Scientist: How does a binder cover the exposed leucines of HPr, a bacterial phosphocarrier protein, while satisfying the polar groups around them?

The target is: MRVETIIKHEIGLHARPAAMFVQSASKYQADICVTYNGKEANGKSLLSVLGLGITKNAPITIHAVGQDSQAALQELQALIDGNFGE

The starting minibinder is: SAEELQARIDKIRKKMNRIEKRYDALEAVGYAYFLEVKEESGEEDIDKVVALMDPKIAKRMAKRLMRLFRKLNKLQDKINALRAAKEALEQ

Colleague: It needs greasy side chains for the target's Leu46, Leu47 and Leu50, and suitable partners for nearby histidine, arginine and serine. All structures and binding changes here are computed, not measured.

Scientist: The first trial pairs M53H with F69Y. Binder Met53 touches target Leu47, and binder Phe69 lies across target Arg16, Ala19, Met20 and Gln23. Are they tolerated without loss of affinity?

Colleague: No, predicted affinity drops, and no reliable pose emerges. Both add polarity at nonpolar contacts, so either could be responsible.

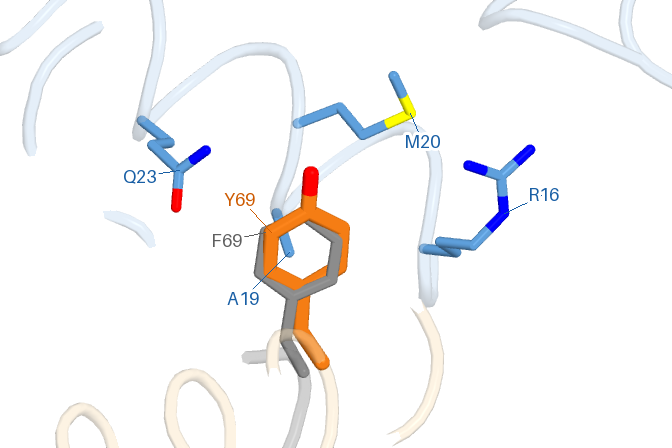
F69Y near target Arg16, Ala19, Met20 and Gln23, with the old side chain gray, the new orange and target residues blue. The close-ups each come from a single predicted structure, whose polar contacts are dashed; only those that persist from model to model count as bonds in the text.

Scientist: Binder Tyr23 touches target Ala15 and hydrogen-bonds to its backbone. How would binding shift with Y23Q?

Colleague: It is predicted to strengthen, so Y23Q is kept. The glutamine still touches Ala15 without that bond, while binder Glu27 gains a hydrogen bond to target His14. Removing the ring may let this helix settle closer.

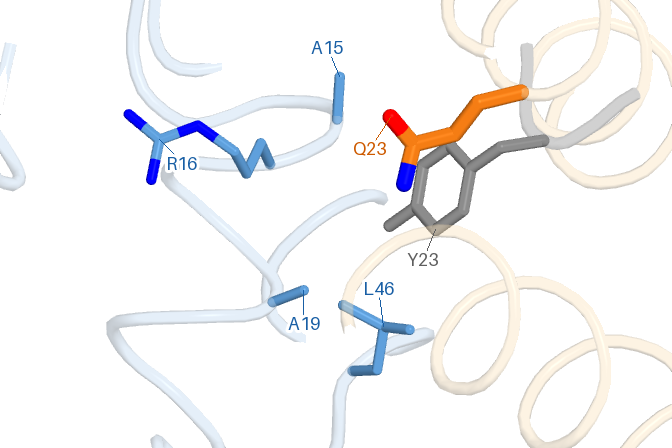
Y23Q beside target Ala15, Arg16, Ala19 and Leu46.

Scientist: Binder Phe34 rests against target Gly51. Does binding survive F34Y intact?

Colleague: No, modelled binding weakens sharply, with no trustworthy pose. Glycine leaves a flat patch for a ring, and the added hydroxyl may lack room or a partner.

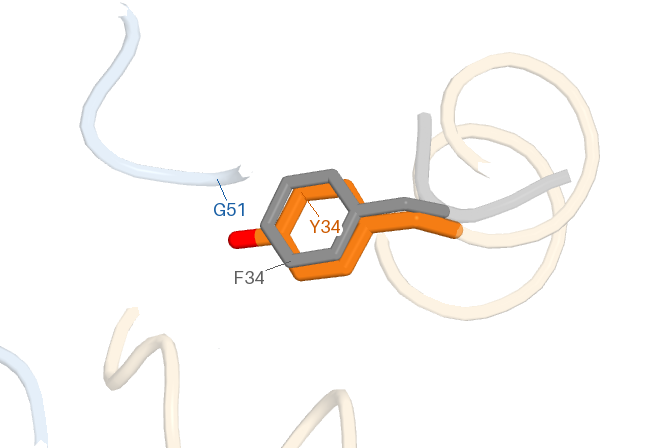
F34Y beside target Gly51.

Scientist: Binder Glu27 hydrogen-bonds to target His14 and the Ala15 backbone and touches Leu50; binder Tyr31 grazes target Leu50 and Gly51. Would E27T with Y31T outcompete the best design so far?

Colleague: No, it is predicted to lose badly, and its placement is uncertain. Threonine is probably too short for Glu27's bonds, though Y31T may contribute.

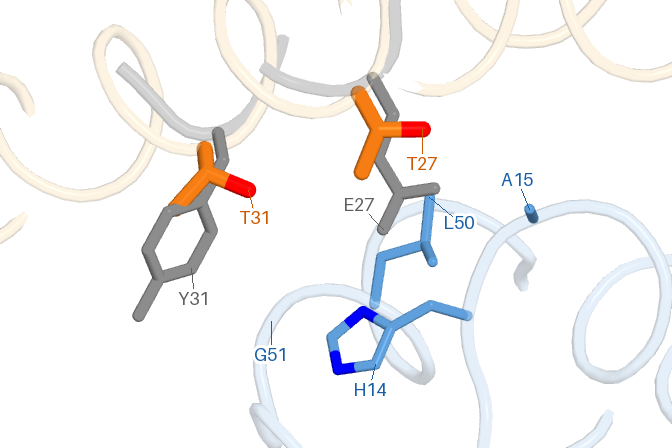
E27T and Y31T near target His14, Ala15, Leu50 and Gly51.

Scientist: Are F69D and L72M tolerated? Binder Phe69 spans target Arg16 to Gln23, and binder Leu72 brushes Arg16.

Colleague: No, predicted affinity falls steeply, with no dependable pose. Burying aspartate near target Ala19 could be costly, but the mutations aren't separated.

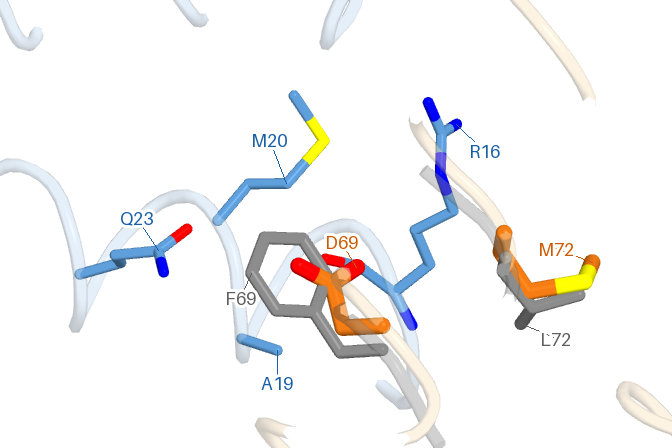
F69D and L72M near target Arg16, Ala19, Met20 and Gln23.

Scientist: Binder Asp47 touches target Ala41 and hydrogen-bonds to Ser48 and the Asn42 backbone; binder Met53 meets target Leu47. How would binding shift with D47L and M53F?

Colleague: It would likely weaken greatly, and the model cannot place it convincingly. Leucine cannot make those bonds, and phenylalanine may add crowding.

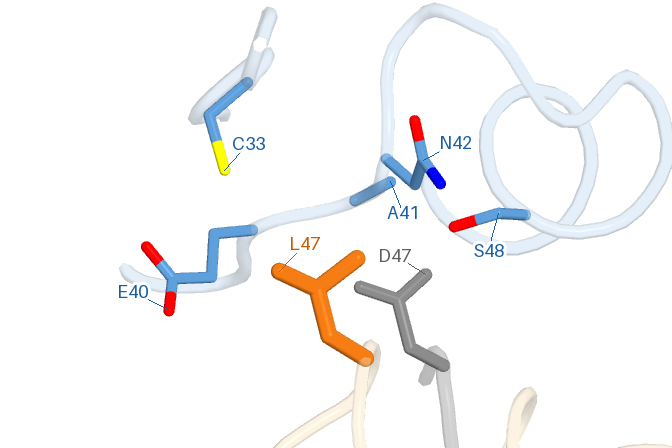
D47L near target Ala41, Asn42 and Ser48.

Scientist: Binder Ala58 just reaches target Leu47. Does binding survive A58D?

Colleague: No, computed binding is far weaker, with no clear pose. A charge beside that leucine probably sheds water without compensation.

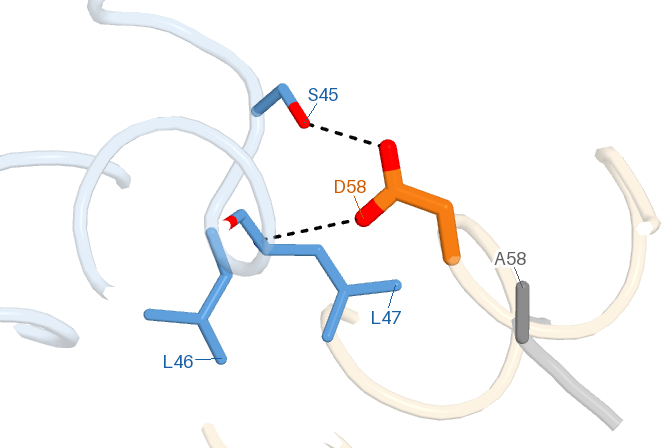
A58D beside target Ser45, Leu46 and Leu47.

Scientist: Would D47Y alone, replacing the binder's link to target Asn42 and Ser48, outcompete the best design so far?

Colleague: No, it is expected to lose heavily, and no convincing complex forms. As with leucine, this suggests the site needs a short hydrogen-bond acceptor.

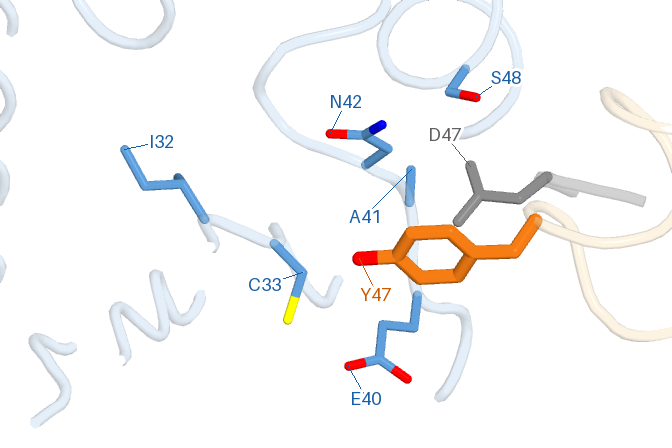
D47Y near target Ala41, Asn42 and Ser48.

Scientist: Is E27L tolerated, where the binder's glutamate meets target His14, Ala15 and Leu50?

Colleague: No, predicted affinity plunges, and the pose is unreliable. Leucine might suit Leu50, but presumably cannot make up for the hydrogen bonds.

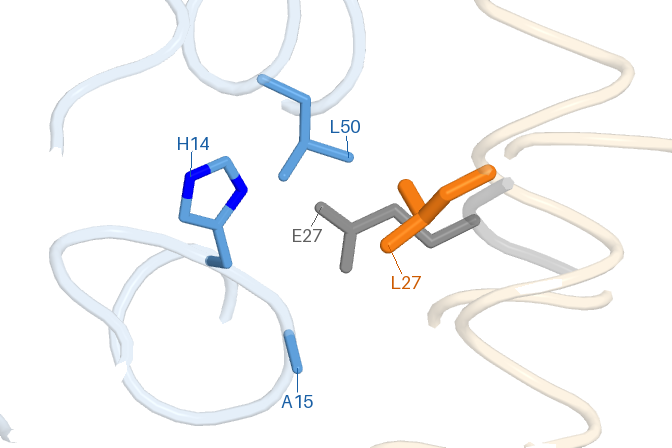
E27L beside target His14, Ala15 and Leu50.

Scientist: How would binding shift with F69T, removing the binder's ring from target Arg16, Ala19, Met20 and Gln23?

Colleague: It would probably strengthen greatly, and F69T carries forward. Threonine touches only Arg16 and Ala19, but binder Met66, Leu72 and Asn73 now lie against target Val22, Arg16 and Met20, respectively. A compact, uncharged residue may let their helix seat better. Binder Lys38 also leaves the like-charged target Lys39.

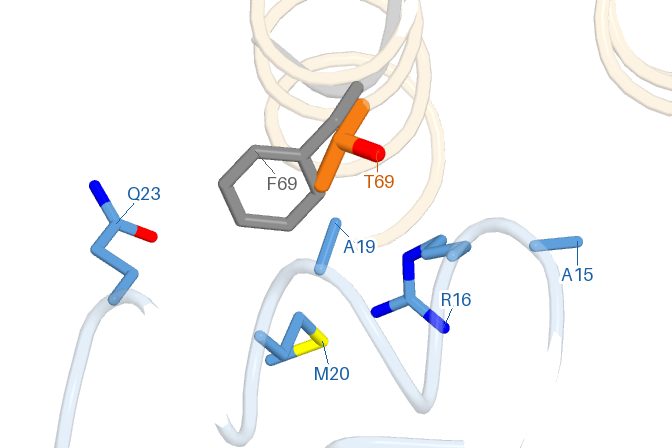
F69T near target Arg16, Ala19, Met20 and Gln23.

Scientist: Does binding survive A58E, at the binder's light contact with target Leu47?

Colleague: No, it weakens in the model, even though glutamate makes fuller contact with Leu47. Like aspartate, it probably brings charge too near a greasy surface.

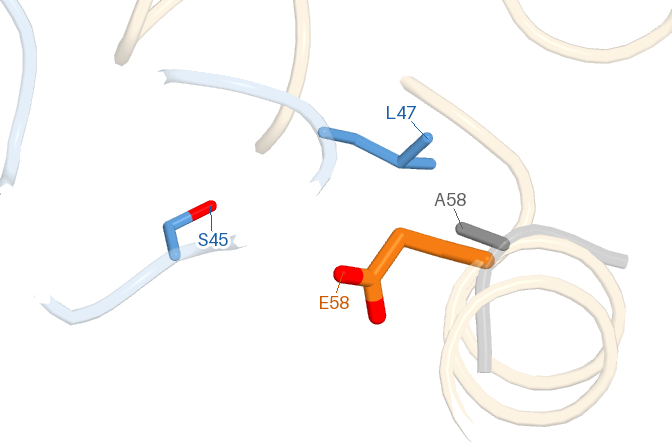
A58E beside target Ser45 and Leu47.

Scientist: Binder Ile46 sits among target Lys39, Ser48, Gly51 and Leu52. Would I46V outcompete the best design so far?

Colleague: Plausibly not; the predictions look evenly matched, so isoleucine stays. Valine trades Lys39 and Leu52 for target Ala41, suggesting either branched side chain fits.

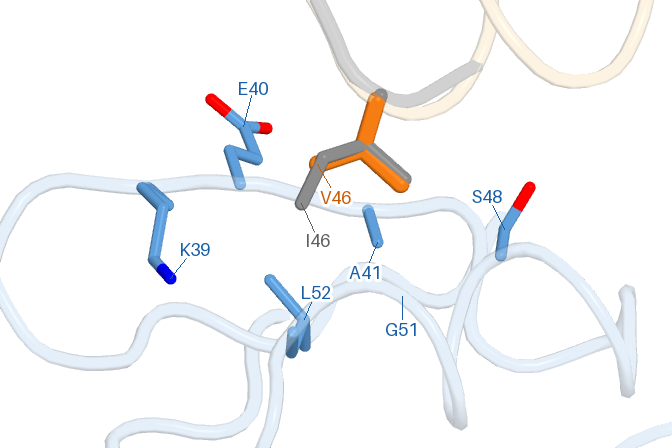
I46V among target Lys39, Ala41, Ser48, Gly51 and Leu52.

Scientist: Are I46F and L72W tolerated, with binder Ile46 in that hollow and binder Leu72 against target Arg16?

Colleague: No, expected affinity drops sharply, with no credible pose. Either large ring could hold the surfaces apart.

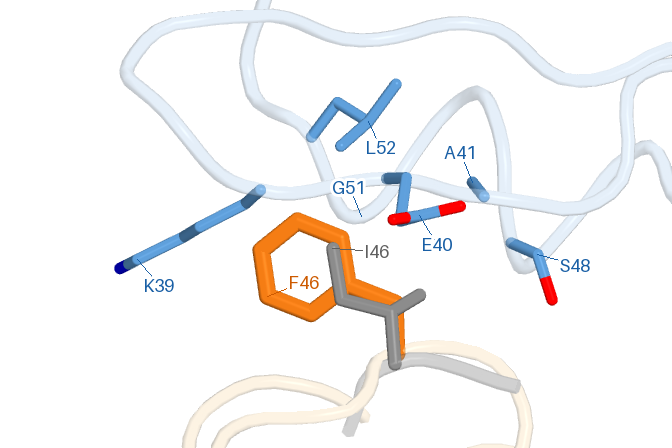
I46F among target Lys39, Ala41, Ser48, Gly51 and Leu52.

Scientist: Binder Asp24 skims target Ala15, and binder Ala62 skims target Leu46. How would binding shift with D24L and A62V?

Colleague: It would probably strengthen, and both are kept. Leu24 rests on Ala15, and Val62 meets target Leu46 and Leu47. Both seem to fill loose spots with nonpolar surface, so neither gets sole credit.

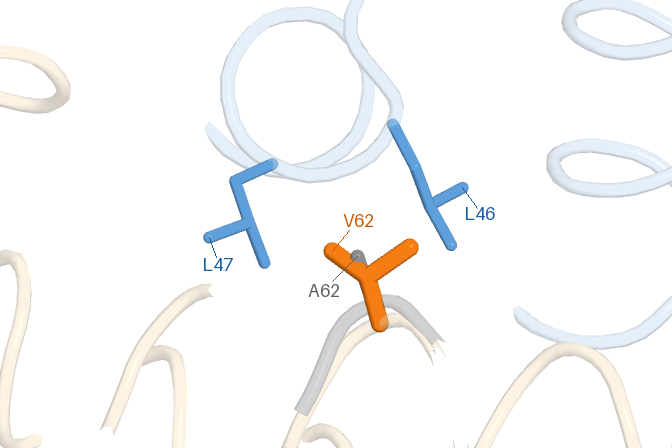
A62V beside target Leu46 and Leu47.

Scientist: Does binding survive E27K, reversing the binder's charge beside target His14, Ala15 and Leu50?

Colleague: No, predicted binding is far weaker. Lysine still touches His14 and Leu50 but loses the hydrogen bonds, probably because it cannot accept them. Binder Val62 also leaves target Leu46.

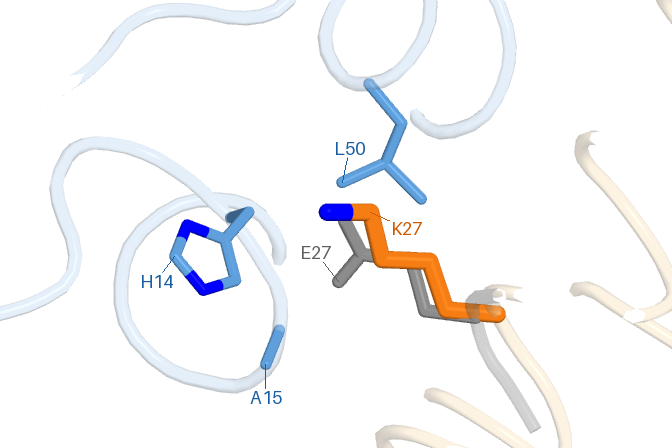
E27K beside target His14, Ala15 and Leu50.

Scientist: Would E27Q with T69G outcompete the best design so far? Binder Glu27 bonds to target His14 and Ala15, and binder Thr69 touches target Arg16 and Ala19.

Colleague: No, it is predicted to lose. Glutamine keeps the hydrogen bonds, while glycine hardly reaches its neighbours and binder Gln76 leaves Arg16. Lost packing or glycine's poor helix propensity could explain it, but so could the missing charge.

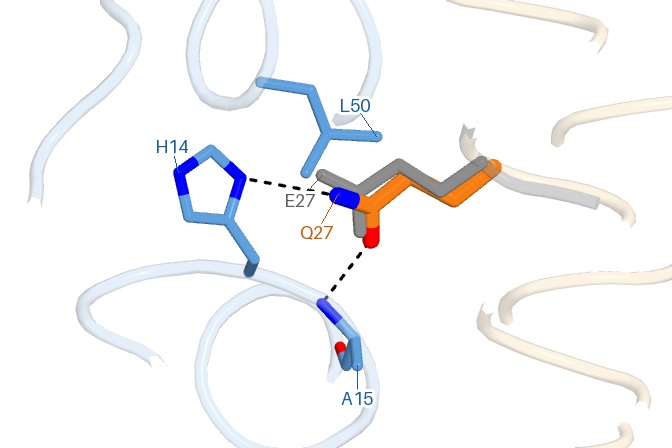
E27Q beside target His14, Ala15 and Leu50.

Scientist: Which design comes out best overall?

Colleague: The one carrying Y23Q, D24L, A62V and F69T, predicted to bind far better than the start, with a confidently modelled interface.

Its sequence is: SAEELQARIDKIRKKMNRIEKRQLALEAVGYAYFLEVKEESGEEDIDKVVALMDPKIAKRMVKRLMRLTRKLNKLQDKINALRAAKEALEQ

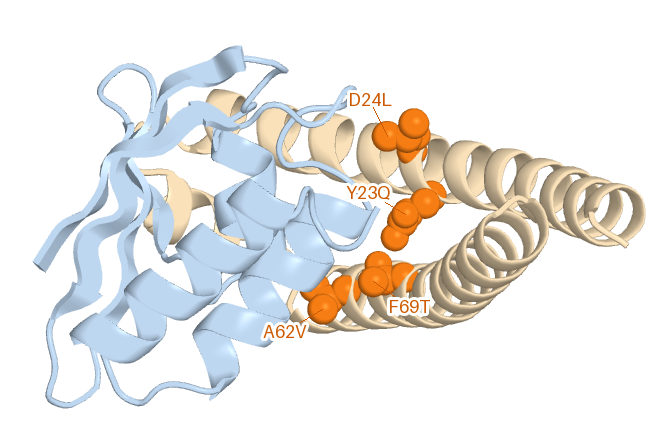
The final complex, with the target pale blue, the binder pale orange and side chains that differ from the start as orange spheres.

Scientist: So what does this target want from a binder?

Colleague: The predictions favor hydrogen-bond acceptors flanking a nonpolar centre: binder Glu27 for target His14 and the Ala15 backbone, and binder Asp47 for target Ser48 and the Asn42 backbone. Between them, binder Val50, Met53, Val62, Leu65 and Met66 cover target Leu46 and Leu47. Binder position 34 suits phenylalanine, 46 isoleucine or valine, and 69 a compact threonine. Near target Ala15, the predictions favor binder Gln23, and Leu24 at least alongside Val62. They disfavor acids at 58, a hydroxyl on the ring at 34, bulky rings at 69 and possibly 46 or 72, and anything that gives up the hydrogen bonds at 27 or 47.